Engineer: The target is a bacterial NlpC/P60 domain-containing protein: MGRLEETKNIMENVAWSFHGLPYIWGGDDPMKGFDCSGFVIEILKSVALLPRKGDWTAQGLYNRFLITHQTQAEPEFGCLAFWHSPWGEETDKIVHVEFCLNDFLTMGASGGGSKTKTEEDASAQNAYIKVRPIRQTNLKTIINVLKRLE

The starting design is a 71-residue minibinder: QLRLLLRFQRFRKLLEEARDEFKKIYAEFKAKNPGFGFNDPDNPEPHERLNRLFEEAQERFDKKFEEIKKQ

Modelled complex:
Amino acid sequence: MGRLEETKNIMENVAWSFHGLPYIWGGDDPMKGFDCSGFVIEILKSVALLPRKGDWTAQGLYNRFLITHQTQAEPEFGCLAFWHSPWGEETDKIVHVEFCLNDFLTMGASGGGSKTKTEEDASAQNAYIKVRPIRQTNLKTIINVLKRLE
Amino acid sequence: QLRLLLRFQRFRKLLEEARDEFKKIYAEFKAKNPGFGFNDPDNPEPHERLNRLFEEAQERFDKKFEEIKKQ
Repeated sequence: MGRLEETKNIMENVAWSFHGLPYIWGGDDPMKGFDCSGFVIEILKSVALLPRKGDWTAQGLYNRFLITHQTQAEPEFGCLAFWHSPWGEETDKIVHVEFCLNDFLTMGASGGGSKTKTEEDASAQNAYIKVRPIRQTNLKTIINVLKRLE
Repeated sequence: QLRLLLRFQRFRKLLEEARDEFKKIYAEFKAKNPGFGFNDPDNPEPHERLNRLFEEAQERFDKKFEEIKKQ
């Protein structure tokens, strides 16, 4: 059994185990977790690509992996897809991240935002872990966390 | 007690079935559309068809998920 194949199986199982659940991340604010990164962080921690302790924003994940892992034009399983801000002066700012299941689909927490502060807000906004085609609008970078730079 | 265990088992089964269904949809779509690429701005229609297939699959999942939550 190859170590890479085992890693992919663990990541896939962890990702799918959260399908359909509202993702709530943060201590005293149950809705703070809809900044998307928490879902991806759990997958990455499951295979030791992140330390067991720690928390990262989407921008933090981008900064961390951009300098250590391969970027790609096309997604594949194990990539992270990063989106930049839709506002003009903030196009360098990373605001969203999702996990690539293959060359077409991502899984991630979507539908929420800075105003998604309660579980009731999440329900009203369809802010839950879902599988979607990779959105092209504002897509900035795809990083393969299974391919380190040499 | 038993009720919670049965709900957990139903959620697990649903999650496995959804994973398998999403994989099957994609595999079948690619088989019928062998030239399909990740992004083709000159021919968006196949991408849009696949989006609708996954939206429908997500709706089926959401309905079943809510049914289990109500038990």

How does it sit?

Analyst: The structures and outcomes here are all computed predictions, with no assay behind them. Two binder helices and their connecting loop lie against the target. In helix 1, R19 and F22 rest on target W16, K23 pairs with target E12, and Y26 and K30 engage target D103. The loop sets F36 against target F104, and F38 against target P75, I134 and Q136. In helix 2, Q58 hydrogen-bonds to target H19 and the V131 backbone.

Engineer: With that as the reference, what does K23L do in helix 1?

Analyst: It ranks worse. Leucine cannot keep lysine's salt bridge to target E12, which may be the cost, though the design cannot be placed reliably.

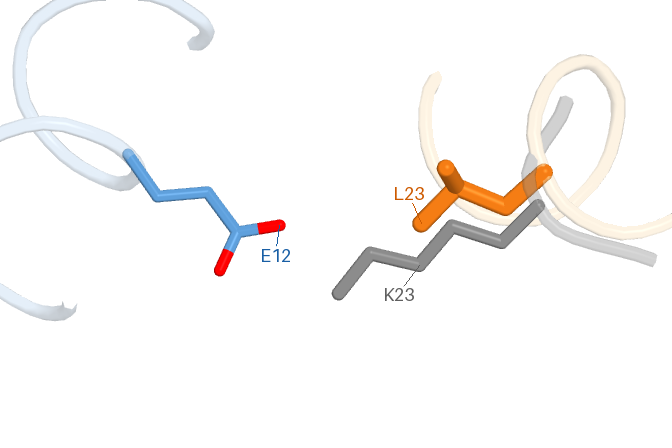
K23L beside target E12, with the old side chain gray, the new one orange and target residues blue. These views use one predicted model apiece and draw its polar contacts as dashes; the discussion ignores those that don't recur across predictions.

Engineer: And R19K, in the same helix?

Analyst: It is predicted to be very damaging, and no dependable pose emerges. The charge stays, so arginine's flat guanidinium group may be what suits the ring of target W16.

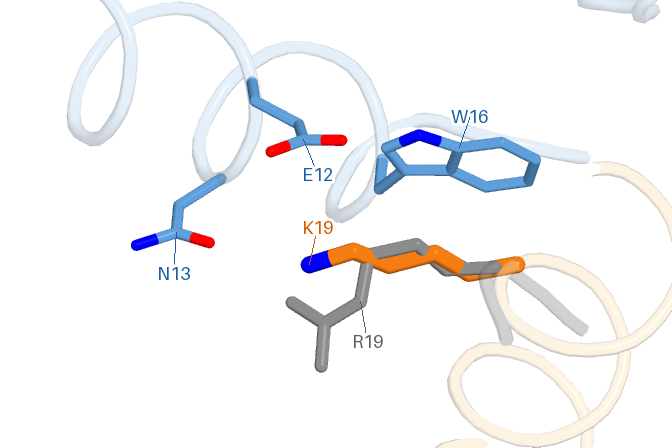
R19K with target E12, N13 and W16.

Engineer: What about R19L, F36W, F61H and F65Y together?

Analyst: That design is predicted to bind worse. The original residues touch target W16, F104, H19 and G20 from both helices and the loop. Their replacements' positions are uncertain, and no single substitution can be blamed.

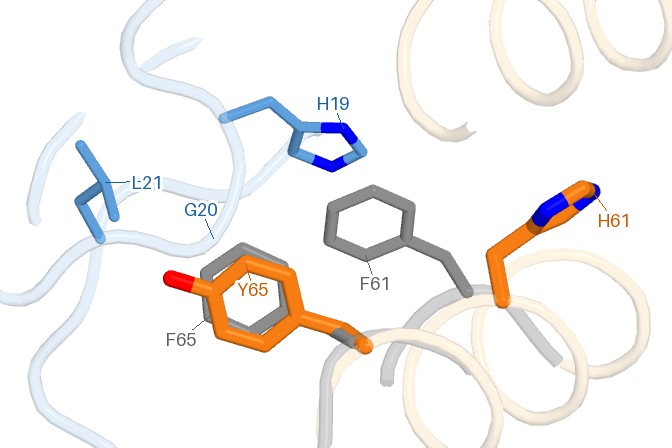
F65Y and F61H laid onto the reference pose, near target H19, G20 and L21.

Engineer: How does Q58E fare in helix 2?

Analyst: It ranks far better and becomes the reference. Glutamate keeps the hydrogen bonds to target H19 and the V131 backbone and still lies against target K130. Its negative charge plausibly complements that lysine and makes it a stronger hydrogen-bond acceptor. Elsewhere, binder F22 gains contact with target H19, and binder F38 with target F104.

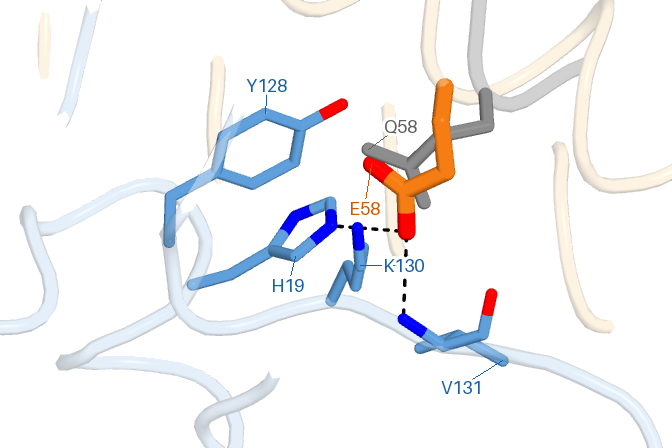
Q58E among target H19, Y128, K130 and V131.

Engineer: What happens with Y26F and E58L?

Analyst: The predicted effect is strongly negative, with no trustworthy placement. Phenylalanine lacks the hydroxyl for bonding to target D103, and leucine cannot make glutamate's hydrogen bonds. Either loss could matter.

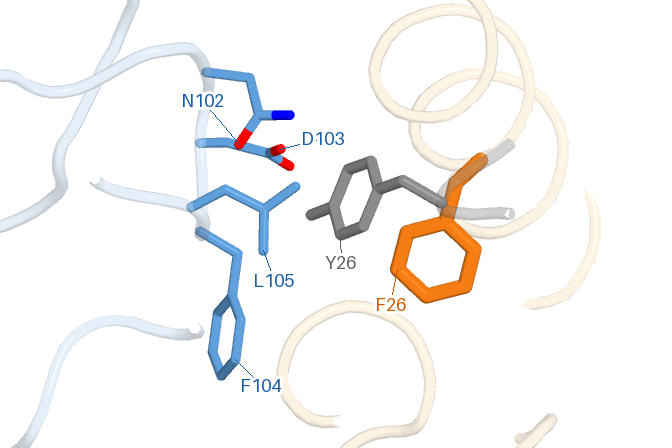
Y26F laid onto the reference pose, beside target N102, D103, F104 and L105.

Engineer: And A18L in helix 1?

Analyst: It ranks much worse. Alanine only grazes target W16 and H19. Leucine might crowd that spot, but the pose is too uncertain to show it.

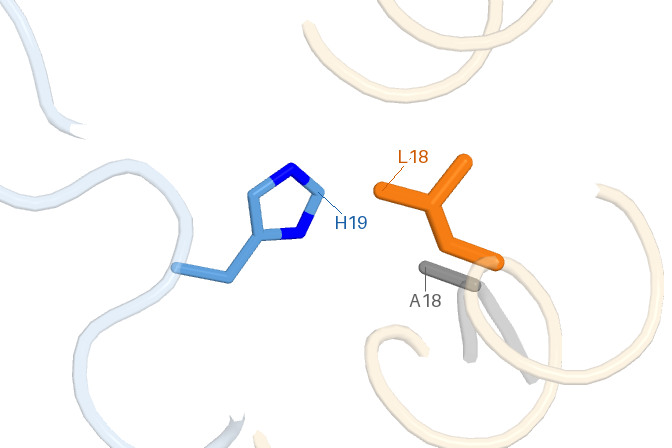
A18L laid onto the reference pose, near target H19.

Engineer: What about L15M with D62R, one in each helix?

Analyst: The pair is predicted to be advantageous, and both carry forward. Methionine keeps leucine's contact with target H19 but loses target S17. Arginine trades aspartate's hydrogen bond to target Y128 for one to the target G20 backbone, while still touching Y128. Its reach may help, though neither substitution is tested alone.

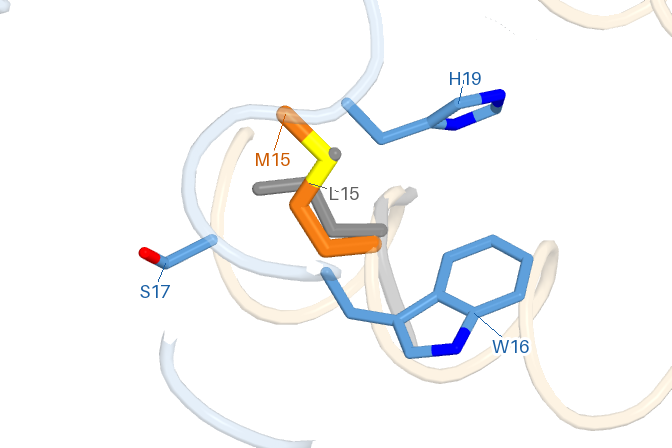
L15M with target W16, S17 and H19.

Engineer: What does K69R do in helix 2?

Analyst: It is predicted to bind much worse. Both residues form a salt bridge with target E119, so that contact doesn't explain it. Binder M15 and F61 lose their contacts with target H19, suggesting a disturbance further along the interface.

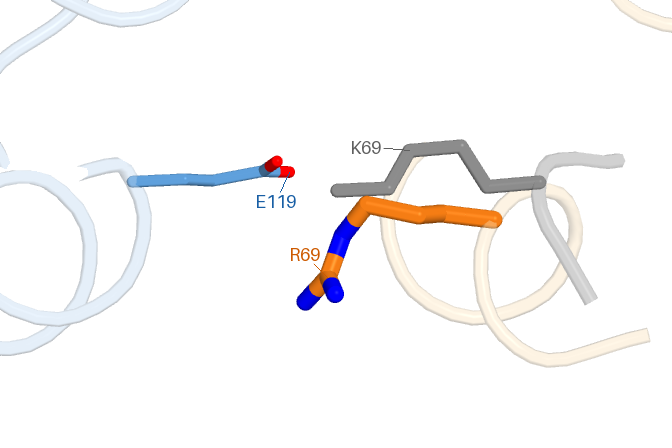
K69R beside target E119.

Engineer: And F38Y in the loop?

Analyst: It is predicted to be tolerated, ranking about level, so the reference keeps phenylalanine. Tyrosine retains most of the packing, including target P75, F104 and I134, but loses target L139. New hydrogen bonds to the target's A73 backbone and Q136 bring no evident gain, perhaps because polar groups must shed water to form them.

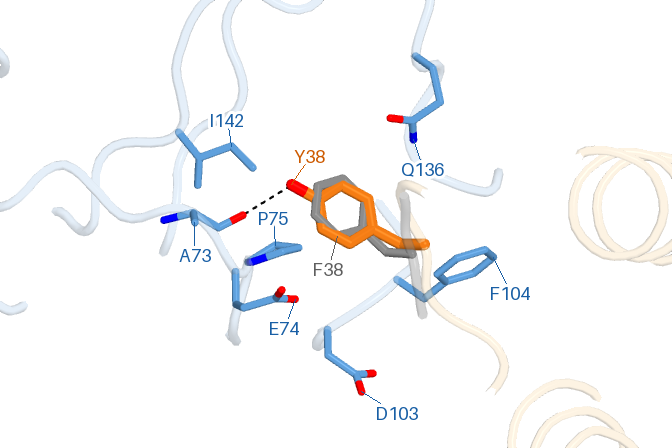
F38Y among target A73, P75, F104 and Q136.

Engineer: How does E58T fare?

Analyst: It is predicted to destabilize the complex greatly. The binder sits differently, and threonine only skims target K130 through P133. It is uncharged and probably too short to bridge target H19 and V131 as glutamate does.

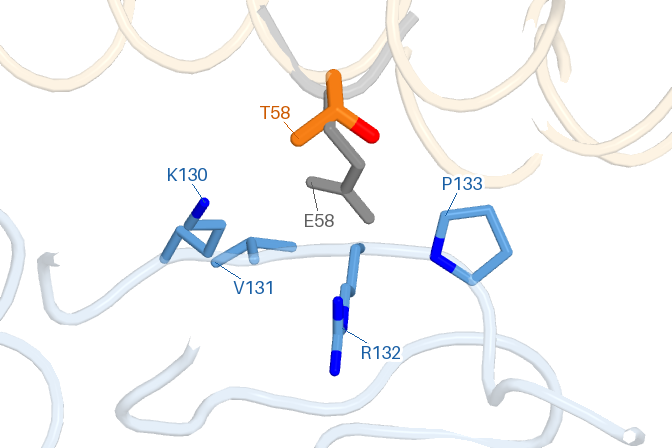
E58T near target K130, V131, R132 and P133, with the old binder laid onto the new pose.

Engineer: What about Y26H, F38I, E58L and F61Y?

Analyst: Together they rank far worse. In an altered pose, binder H26 touches target F104 without tyrosine's bond to target D103, and binder L58 lies on target R132 without glutamate's bonds. Binder I38 and Y61 make no lasting contact. The individual costs cannot be separated.

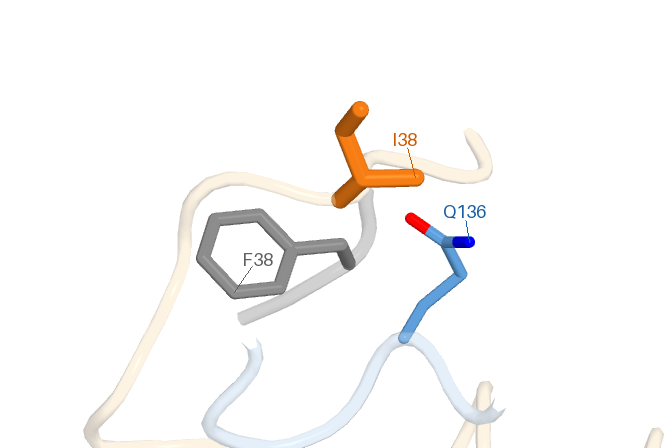
F38I near target Q136, with the old binder laid onto the new pose.

Engineer: And M15F, A18H, F61M and E66L, across both helices?

Analyst: The set is predicted to be highly damaging. The new rings at 15 and 18 add packing around target W16, while binder positions 61 and 62 lose packing against target G20, and 66 loses its faint touch on target Y128. The cause is unresolved, but added contact clearly doesn't guarantee a better rank.

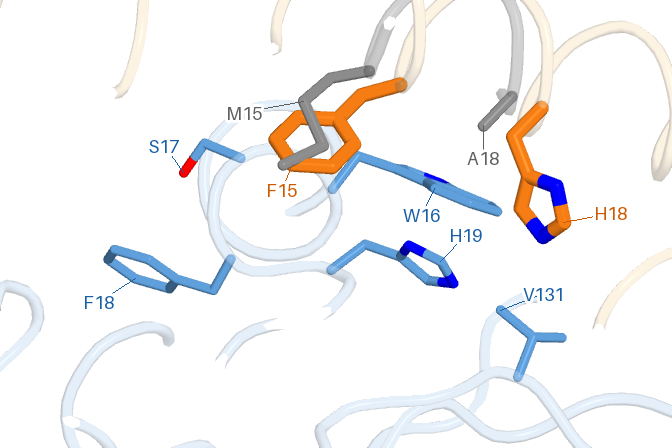
M15F and A18H with target W16, S17 and H19.

Engineer: What happens with K30I and F61W?

Analyst: That design is predicted to bind far worse. The binder shifts, and neither new residue holds a target contact. Isoleucine gives up the salt bridge to target D103, and tryptophan may be too bulky beside target H19 and G20. Either could be responsible.

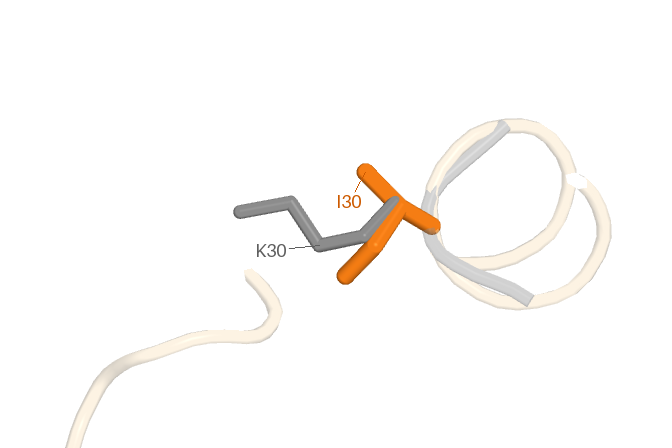
K30I, with the old binder laid onto the new pose and no target residue close enough to draw.

Engineer: What does F54V do in helix 2?

Analyst: Its predicted effect is positive, making it the reference. Phenylalanine touches target L105 and V131, whereas valine touches V131 and P133. The smaller hydrophobic residue may let the helices settle more comfortably: binder Y26 gains packing against target D103, and binder F29 against target F104, although some helix 1 contacts with target H19 and N13 disappear.

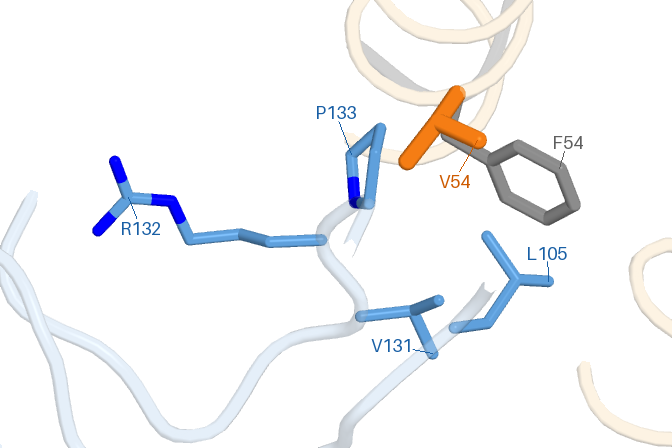
F54V with target L105, V131, R132 and P133.

Engineer: And F29Y with E58Q?

Analyst: They rank much worse. Tyrosine at 29 in helix 1 loses contact with target F104. Glutamine keeps the hydrogen bonds but drops the charge, reversing an earlier favorable substitution. That fits a role for the charge, though F29Y may contribute too.

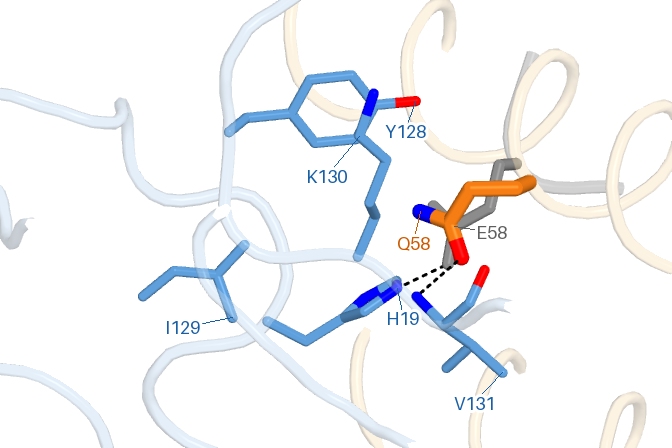
E58Q among target H19, Y128, K130 and V131.

Engineer: What about M15N, G37K, N39D and F65R?

Analyst: The combination is predicted to bind better and becomes the reference. Binder N15 replaces methionine's packing with hydrogen bonds to the target backbone at W16 and S17. In the loop, where glycine hardly reached the target, K37 forms a salt bridge with target E74, and D39 rests on target Q136 as asparagine did. Binder R65 keeps contact with target G20 and adds a hydrogen bond to target H19. The new polar contacts plausibly help, but none can be credited alone.

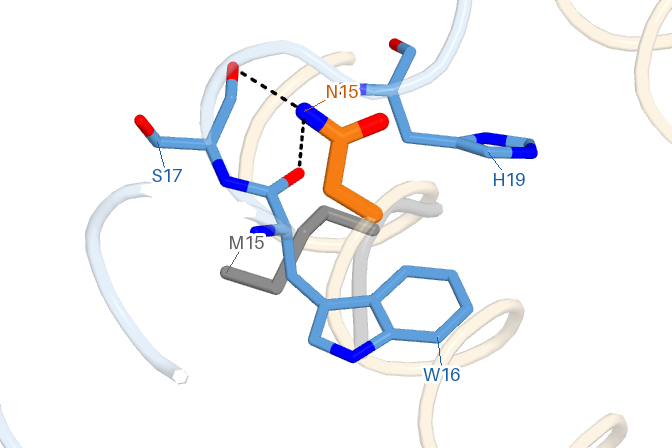
M15N beside target W16, S17 and H19.

Engineer: Which design is best overall?

Analyst: That one, which ranks far better than the start and has a confidently predicted interface. It carries L15N, G37K, N39D, F54V, Q58E, D62R and F65R: QLRLLLRFQRFRKLNEEARDEFKKIYAEFKAKNPGFKFDDPDNPEPHERLNRLVEEAEERFRKKREEIKKQ

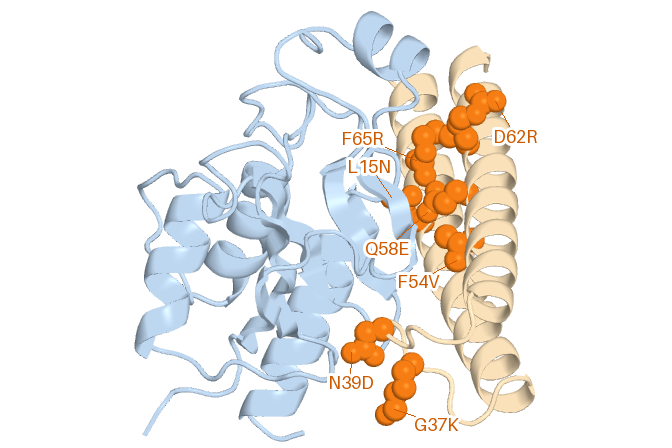
The final complex, with the target pale blue, the binder pale orange and side chains that differ from the start as orange spheres.

Engineer: So what does this target want from a binder?

Analyst: The predictions most clearly favor glutamate at binder position 58, reaching target H19 and the V131 backbone beside K130. Single substitutions also favor arginine at 19 against target W16, lysines at 23 and 69 opposite target E12 and E119, and compact side chains at 18 and 54, namely alanine and valine.

Binder aromatics at 26, 29, 36 and 38 gather around target F104, with phenylalanine or tyrosine acceptable at 38. With support only from combined substitutions, the predictions also favor lysines at 30 and 37 facing target D103 and E74, and hydrogen-bonding residues at 15 and 65.

They disfavor shortening or neutralizing binder E58, putting leucine at 18 or 23, and treating lysine and arginine as interchangeable at 19 or 69.